User: How can a small protein grip a site that mixes exposed aromatic and aliphatic side chains with charged groups and backbone that needs hydrogen-bond partners? The target is a type IV fimbriae assembly protein, and the binder is a 66-residue minibinder.

Target sequence: MSAMNARQGILSLALKDKPALYSAYMPFVKGGGIFVPTPKRYMLGDEVFLLLTLPDSSERLPVAGKVIWTTPAGAQGNRAAGIGVQFPDGPEGEAVRNKIETLLAGLTTSDKPTHTM

Starting binder: NRRSDRRAKRILRRLKRKGRRGFKRLFRKLVKDPEVAQILANYFGFGDIQITREALEDIAEYYLFN

A model of the two together, with the target as the first chain:
Amino acid sequence: MSAMNARQGILSLALKDKPALYSAYMPFVKGGGIFVPTPKRYMLGDEVFLLLTLPDSSERLPVAGKVIWTTPAGAQGNRAAGIGVQFPDGPEGEAVRNKIETLLAGLTTSDKPTHTM
Amino acid sequence: NRRSDRRAKRILRRLKRKGRRGFKRLFRKLVKDPEVAQILANYFGFGDIQITREALEDIAEYYLFN
């Protein structure tokens, strides 16, 4: 679907390197999640479509996810405004999560701050 | 603040003692009180963030057992 209406509901996130991926990844979310900086307003529970580009690949991975986290503009600690998107249940979501965790091997035990935790 | 943080730590210790299986039942009971949910969210640094109860449960479980 490349119609204009579909693009109005589509989020894009390109993560250029492993530090950026580490900062966006939400390993604590059941099934995994990703933080998407955005000024657009969402409600918890909203279903969103995300085109995700991971480091070392130009492939745009389609993620049909759900909003489980919103950081408002002006949030404490100068956090970027945006949303946390939970990956879908099933093999598509599991594949995205596995790709991310493979890329972040060794970094998932870091205590460095991220966009969320 | 220190008082809220001490209360959060007591709650988390109680949850940890229940183990993974008992944790979920007790957590869901405790966060029916919105003050408890807010105390935990504040302790994790999420005071002005909106998160689902399910995500807060996932965070607490990750913190305690991972």

Model: It has to cover the greasy surface without stranding polar groups away from water. Here a binder loop runs beside the target strand bearing I68, W69 and T70, while the binder's fourth helix lies against target F28. All structures and outcomes here come from computation, and none from a laboratory measurement.

User: The first candidate is I49→E. Binder I49 sits in that loop against target W69, T71 and R79. What happens?

Model: A large loss is predicted, and the binder has no reliable placement. Glutamate could in principle pair with arginine, but burying its charge beside tryptophan probably costs too much.

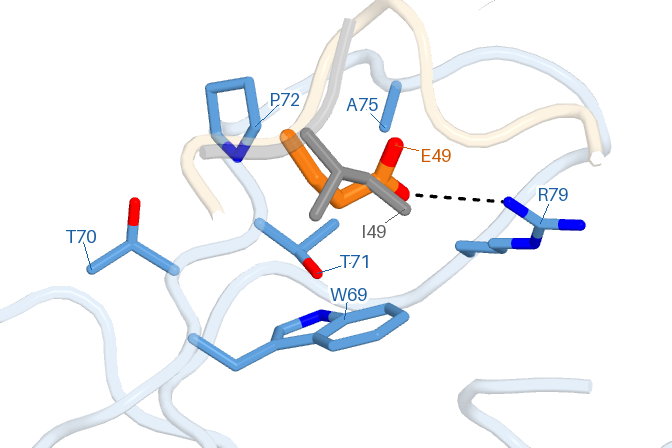
I49→E near target W69, T71 and R79, with the old side chain gray, the new one orange and target residues blue. Throughout, dashed lines are the polar contacts of just the one model drawn; a bond that most other predictions lack is treated as absent in the text.

User: What about I49→Q with G45→S? Binder G45, also in the loop, hydrogen-bonds through its backbone to target R79.

Model: Predicted binding is weaker. Binder S45 meets target W69, and Q49 touches target W69, T70 and T71. Binder F46 leaves target W69 and M117, while binder F44 picks up the methionine. The loop seems to settle less favorably, though either edit could be responsible.

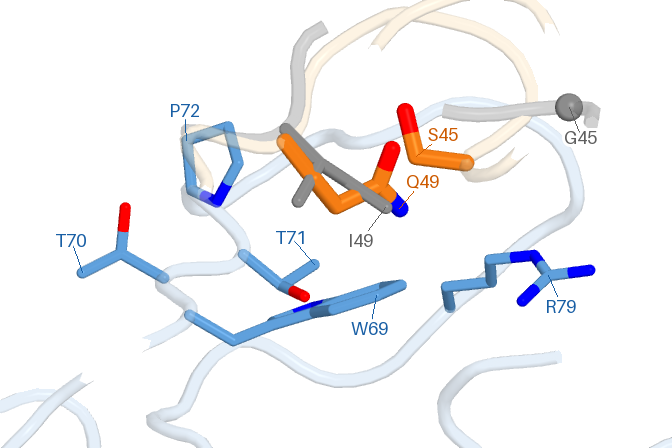
I49→Q and G45→S with target W69, T70, T71 and R79.

User: Next come D48→L, I49→W and Q50→N. In the loop, D48 touches target A75 and Q76, bonding to the latter's backbone. Q50 touches target L44 and pairs backbones with target T70.

Model: Together they are expected to hurt badly, and no dependable complex emerges. Tryptophan may be too bulky, and leucine cannot make aspartate's hydrogen bond, but the effects are inseparable.

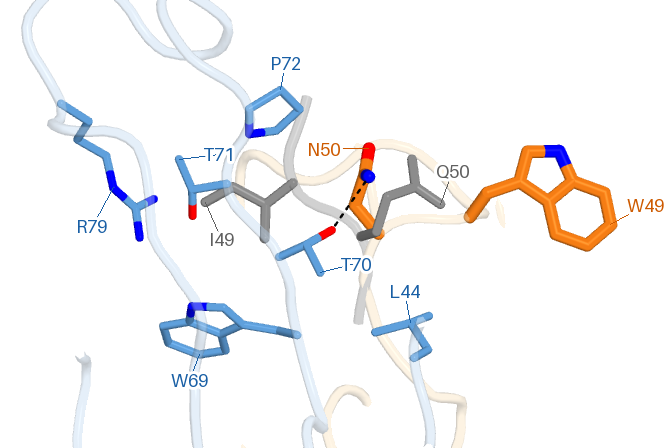
Q50→N and I49→W with target L44, W69 and T70.

User: And I51→G? This loop isoleucine rests on target W69.

Model: Predicted binding is far weaker, with the binder's position uncertain. Glycine removes the side chain and adds flexibility, so it likely both uncovers the tryptophan and loosens the loop.

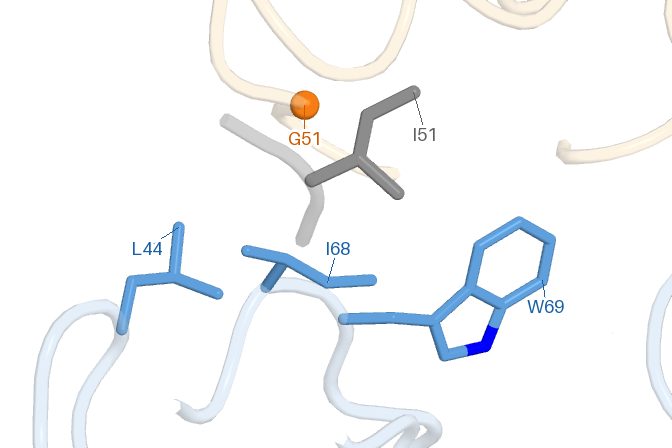
I51→G overlaid on the earlier pose, with target L44, I68 and W69.

User: Suppose D48→E, beside target A75 and Q76, accompanies I49→Y, on target W69?

Model: That gives a large predicted loss and no trustworthy contacts. Glutamate keeps the charge but reaches farther, and tyrosine replaces a compact branch with a broad ring. Either may spoil the fit.

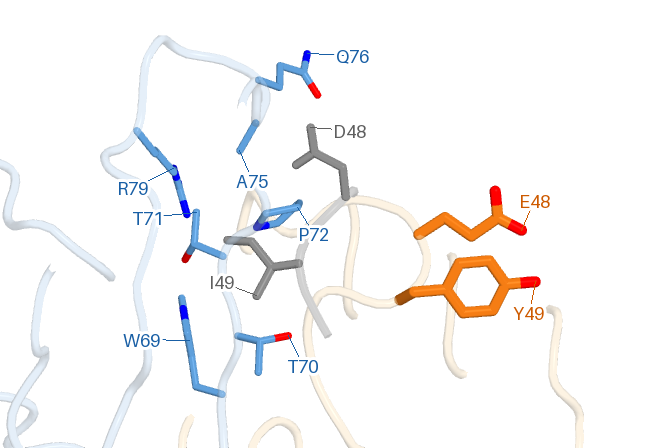
I49→Y and D48→E overlaid on the earlier pose, with target W69, A75, Q76 and R79.

User: How about D48→T with D58→T? Both aspartates bond to target backbone, D48 at target Q76 and D58, from helix 4, at target K30.

Model: The pair is expected to hurt greatly, leaving the docking unresolved. Threonine is neutral and branches close to the backbone, so it may reproduce neither bond.

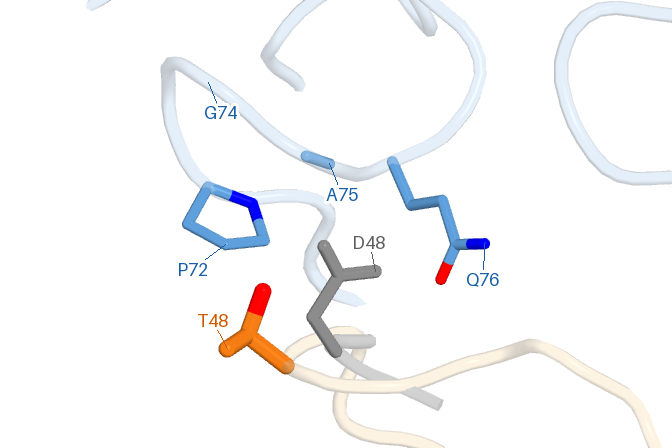
D48→T with target P72, A75 and Q76.

User: What does A55→Q do? This helix 4 alanine lies against target I68.

Model: Predicted binding falls sharply, and no convincing arrangement appears. A methyl group probably lets the helix approach closely, whereas glutamine needs more room and polar partners.

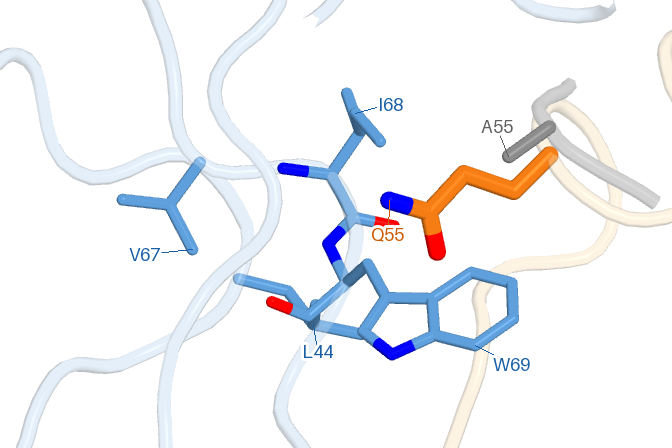
A55→Q overlaid on the earlier pose, with target L44, V67 and I68.

User: Another candidate combines I49→F, on target W69, with Y62→W. Binder Y62, in helix 4, covers target P27 and F28.

Model: The predicted loss is large, with no settled binding geometry. Both edits enlarge the side chain while staying hydrophobic, suggesting that shape matters at one or both positions.

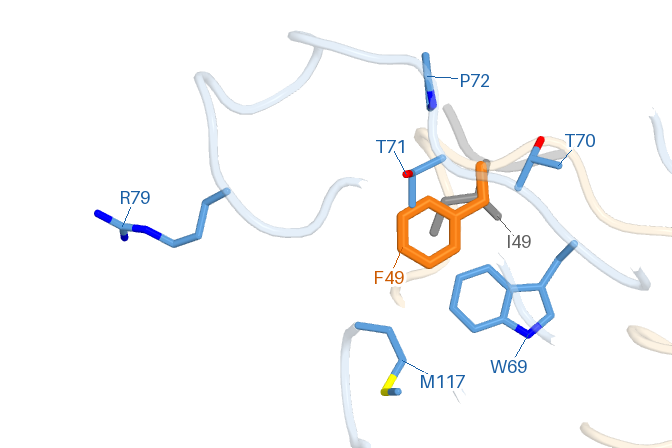
I49→F with target W69, T71 and R79.

User: What of R25→K with I59→L? R25, in helix 2, has no lasting target contact. I59, in helix 4, touches target F28 and M117.

Model: This is a predicted gain, and both edits enter the running best. K25 stays off the interface, L59 keeps target F28, and Y62 gains target M117. Binder F46 loses that methionine, and D48 stops leaning on target Q76. Leucine's different branching may seat the helix better, though its effect is not isolated.

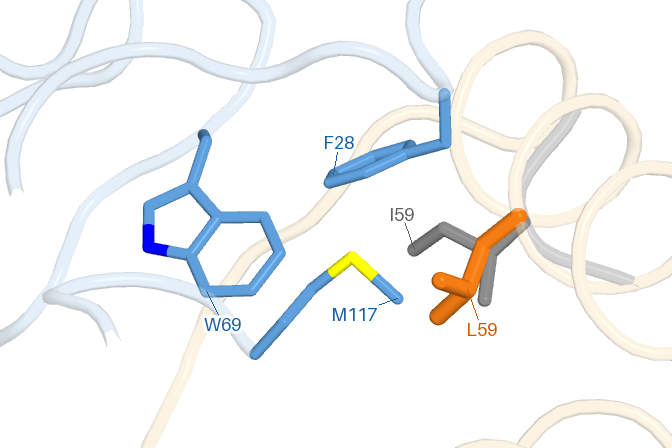
I59→L with target F28, W69 and M117.

User: On that background, consider F44→Q, Q50→F and Y62→I. F44, in helix 3, grazes target R79. Q50 touches target L44 and hydrogen-bonds with target T70. Y62 covers target P27, F28 and M117.

Model: Much weaker binding is predicted, and the binder cannot be placed reliably. Losing glutamine's polar group or tyrosine's flat ring are both plausible causes.

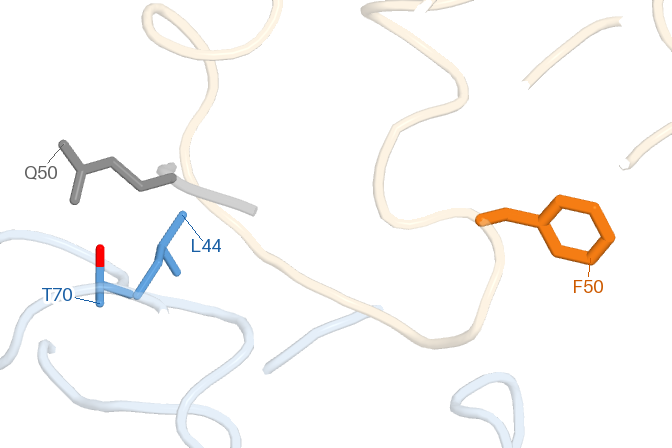
Q50→F overlaid on the earlier pose, with target L44 and T70.

User: How does A55→Q fare in this running best, where alanine still meets target I68?

Model: It again brings a large predicted loss without a credible complex, consistent with a space too tight for glutamine.

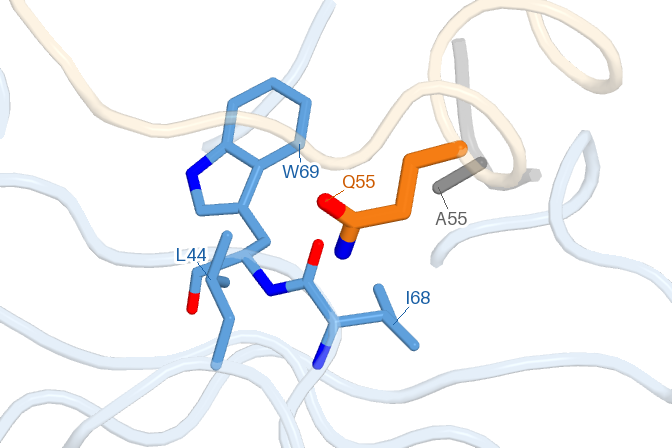
A55→Q overlaid on the earlier pose, with target L44, I68 and W69.

User: And A60→V, at a helix 4 position with no persistent target contact?

Model: It is expected to help and joins the running best. Valine does not engage the target either, so contacts do not explain the gain. It might improve packing within the binder.

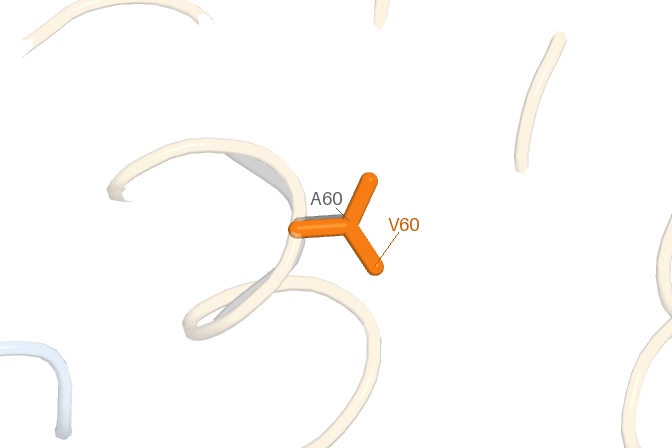
A60→V, with no target residue near enough to draw.

User: Next are F46→I, I51→M and Y62→G. Loop residue F46 touches target W69 and R79, I51 shares that tryptophan, and Y62 covers target P27, F28 and M117.

Model: Predicted binding is much weaker. I46 shifts to target M117, M51 only brushes target L44, I68 and W69, and G62 holds nothing. Binder D48 also loses target P72, and Q50 loses target L44. Thinner packing in both loop and helix probably contributes.

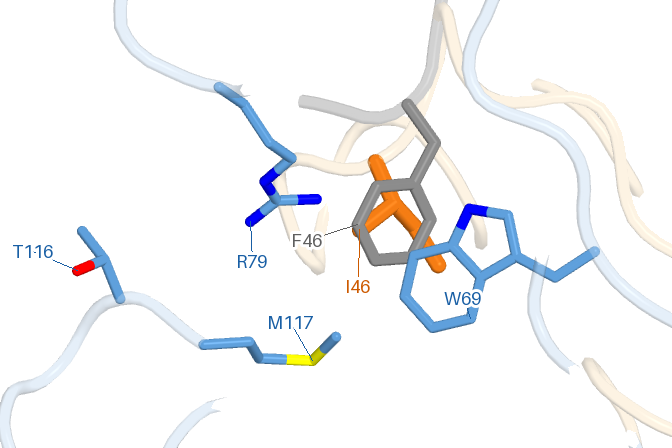
F46→I with target W69, R79 and M117.

User: What about D48→A with I51→R? D48 now touches target P72 and A75 and bonds to target Q76's backbone, while I51 rests on target W69.

Model: These are expected to hurt severely, and the contacts become uncertain. A long, charged arginine may suit the isoleucine's spot poorly, although alanine also gives up a hydrogen bond.

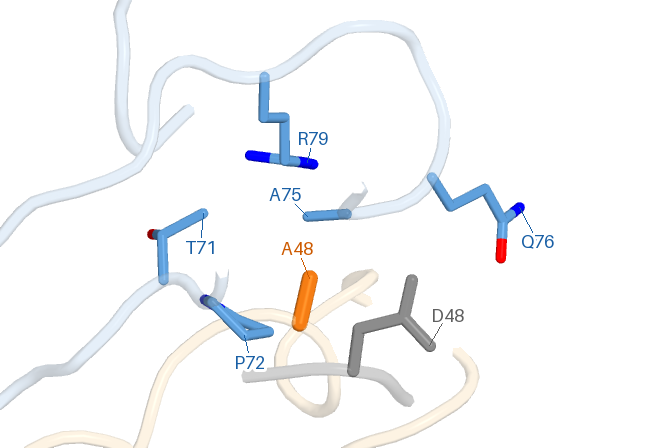
D48→A overlaid on the earlier pose, with target P72, A75 and Q76.

User: And I51→Q alone, at that same contact with target W69?

Model: A large loss is predicted. Q51 still meets the tryptophan, F46 gains target T116, D58 gains target V29, and D48 trades target P72 for target Q76. Contact alone seems insufficient, since an amide is costlier to shield from water than a hydrocarbon.

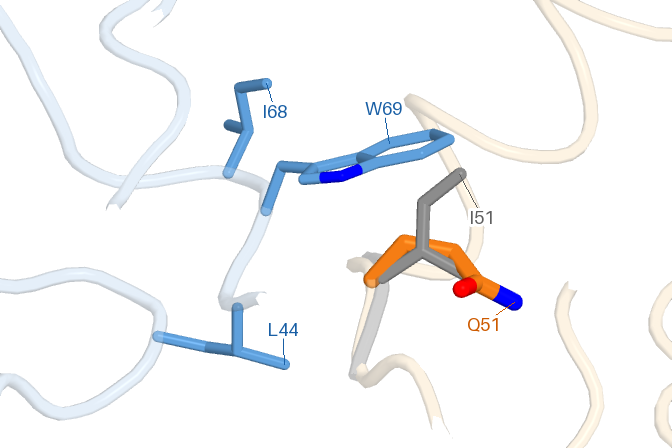
I51→Q with target L44, I68 and W69.

User: Consider I49→Y with the reversal L59→I. I49 still touches target W69, T71 and R79, and L59 now touches target F28 and M117.

Model: Predicted binding drops steeply, with no clear docking. Every candidate with an aromatic residue at binder position 49 fares similarly, which suggests crowding, but each carries other edits too.

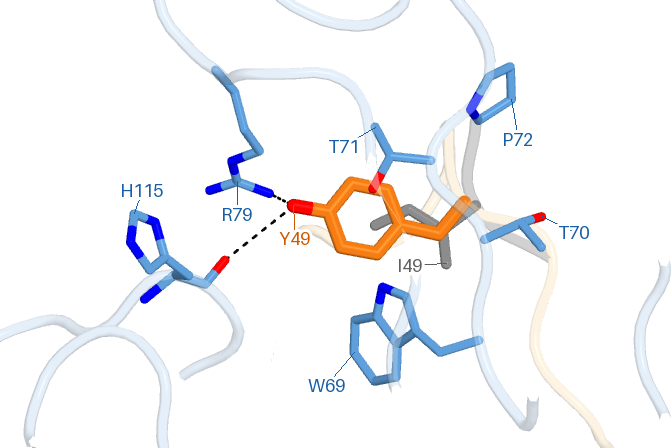
I49→Y with target W69, T71 and R79.

User: What follows from F46→L, D48→G and E61→F? F46 lies on target W69 and R79, D48 engages target P72, A75 and Q76, and E61, in helix 4, has no regular target partner.

Model: Stronger binding is predicted, and all three carry into the running best. L46 keeps target W69, G48 skims target T70 and P72, and F61 stays off the interface. Binder G45 regains its backbone bond to target R79. Glycine and the smaller leucine may let the loop relax, but no single edit can take the credit.

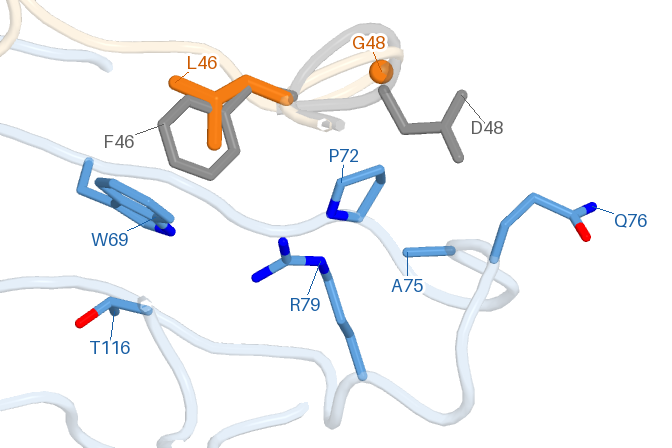
D48→G and F46→L with target W69, P72, Q76 and R79.

User: Then G48→N, where glycine only skims target T70 and P72?

Model: That is a predicted loss. N48 makes just glancing contact with target P72 and Q76, perhaps restricting the loop while offering little in return.

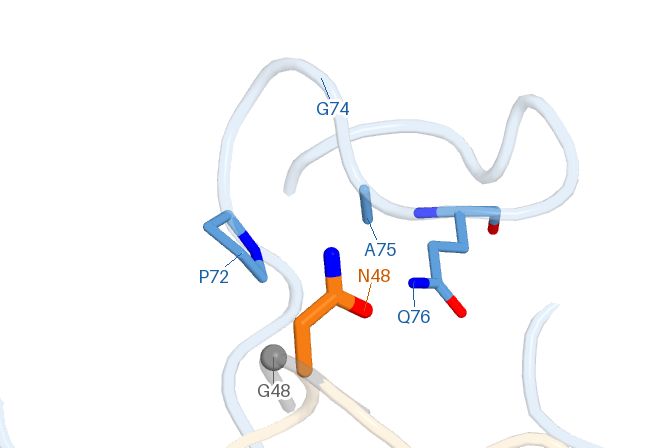
G48→N with target P72, A75 and Q76.

User: And G47→A, at a loop glycine without a stable target contact?

Model: Predicted binding is essentially unchanged, so the running best stands. A47 brushes target Q76, and the methyl group appears to be simply tolerated.

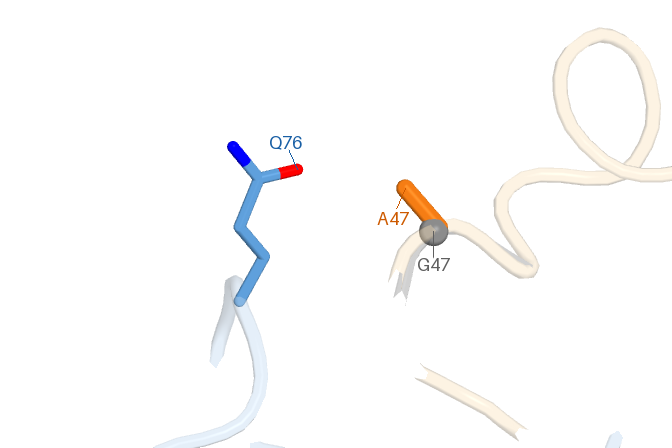
G47→A with target Q76.

User: Which design is best overall?

Model: The one carrying R25→K, F46→L, D48→G, I59→L, A60→V and E61→F, with far stronger predicted binding than the start.

Final binder: NRRSDRRAKRILRRLKRKGRRGFKKLFRKLVKDPEVAQILANYFGLGGIQITREALEDLVFYYLFN

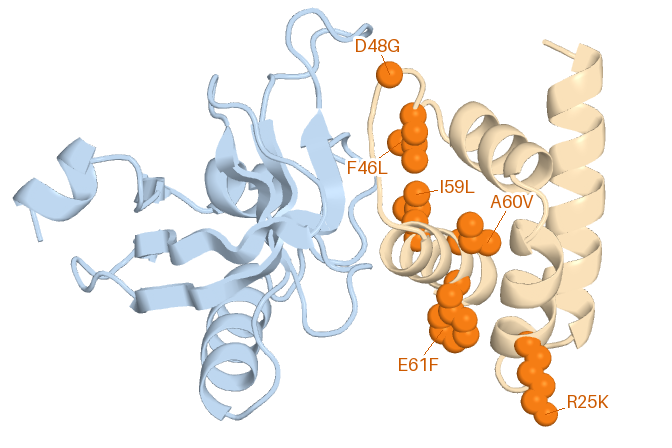
The final complex, with the target pale blue, the binder pale orange and side chains that differ from the start as orange spheres.

User: So what does this target want from a binder?

Model: The predictions favor aliphatic side chains around target W69, supplied by binder L46, I49 and I51. Backbone hydrogen bonds align that loop, joining binder Q50 to target T70, binder T52 to target I68 and binder G45 to target R79. At binder position 48, glycine is preferred to asparagine.

In helix 4, they favor a small A55 against target I68, with L59 and aromatic Y62 over target F28 and M117, and D58 bonded to target K30's backbone. The evidence for those last three comes only from combined edits. Away from the interface, valine is preferred to alanine at binder position 60.

On the binder, the predictions argue against polar or charged residues at 49 and 51, glycine at 51 and glutamine at 55. Less certainly, they also discourage adding an aromatic ring at 49 or removing the one at 62.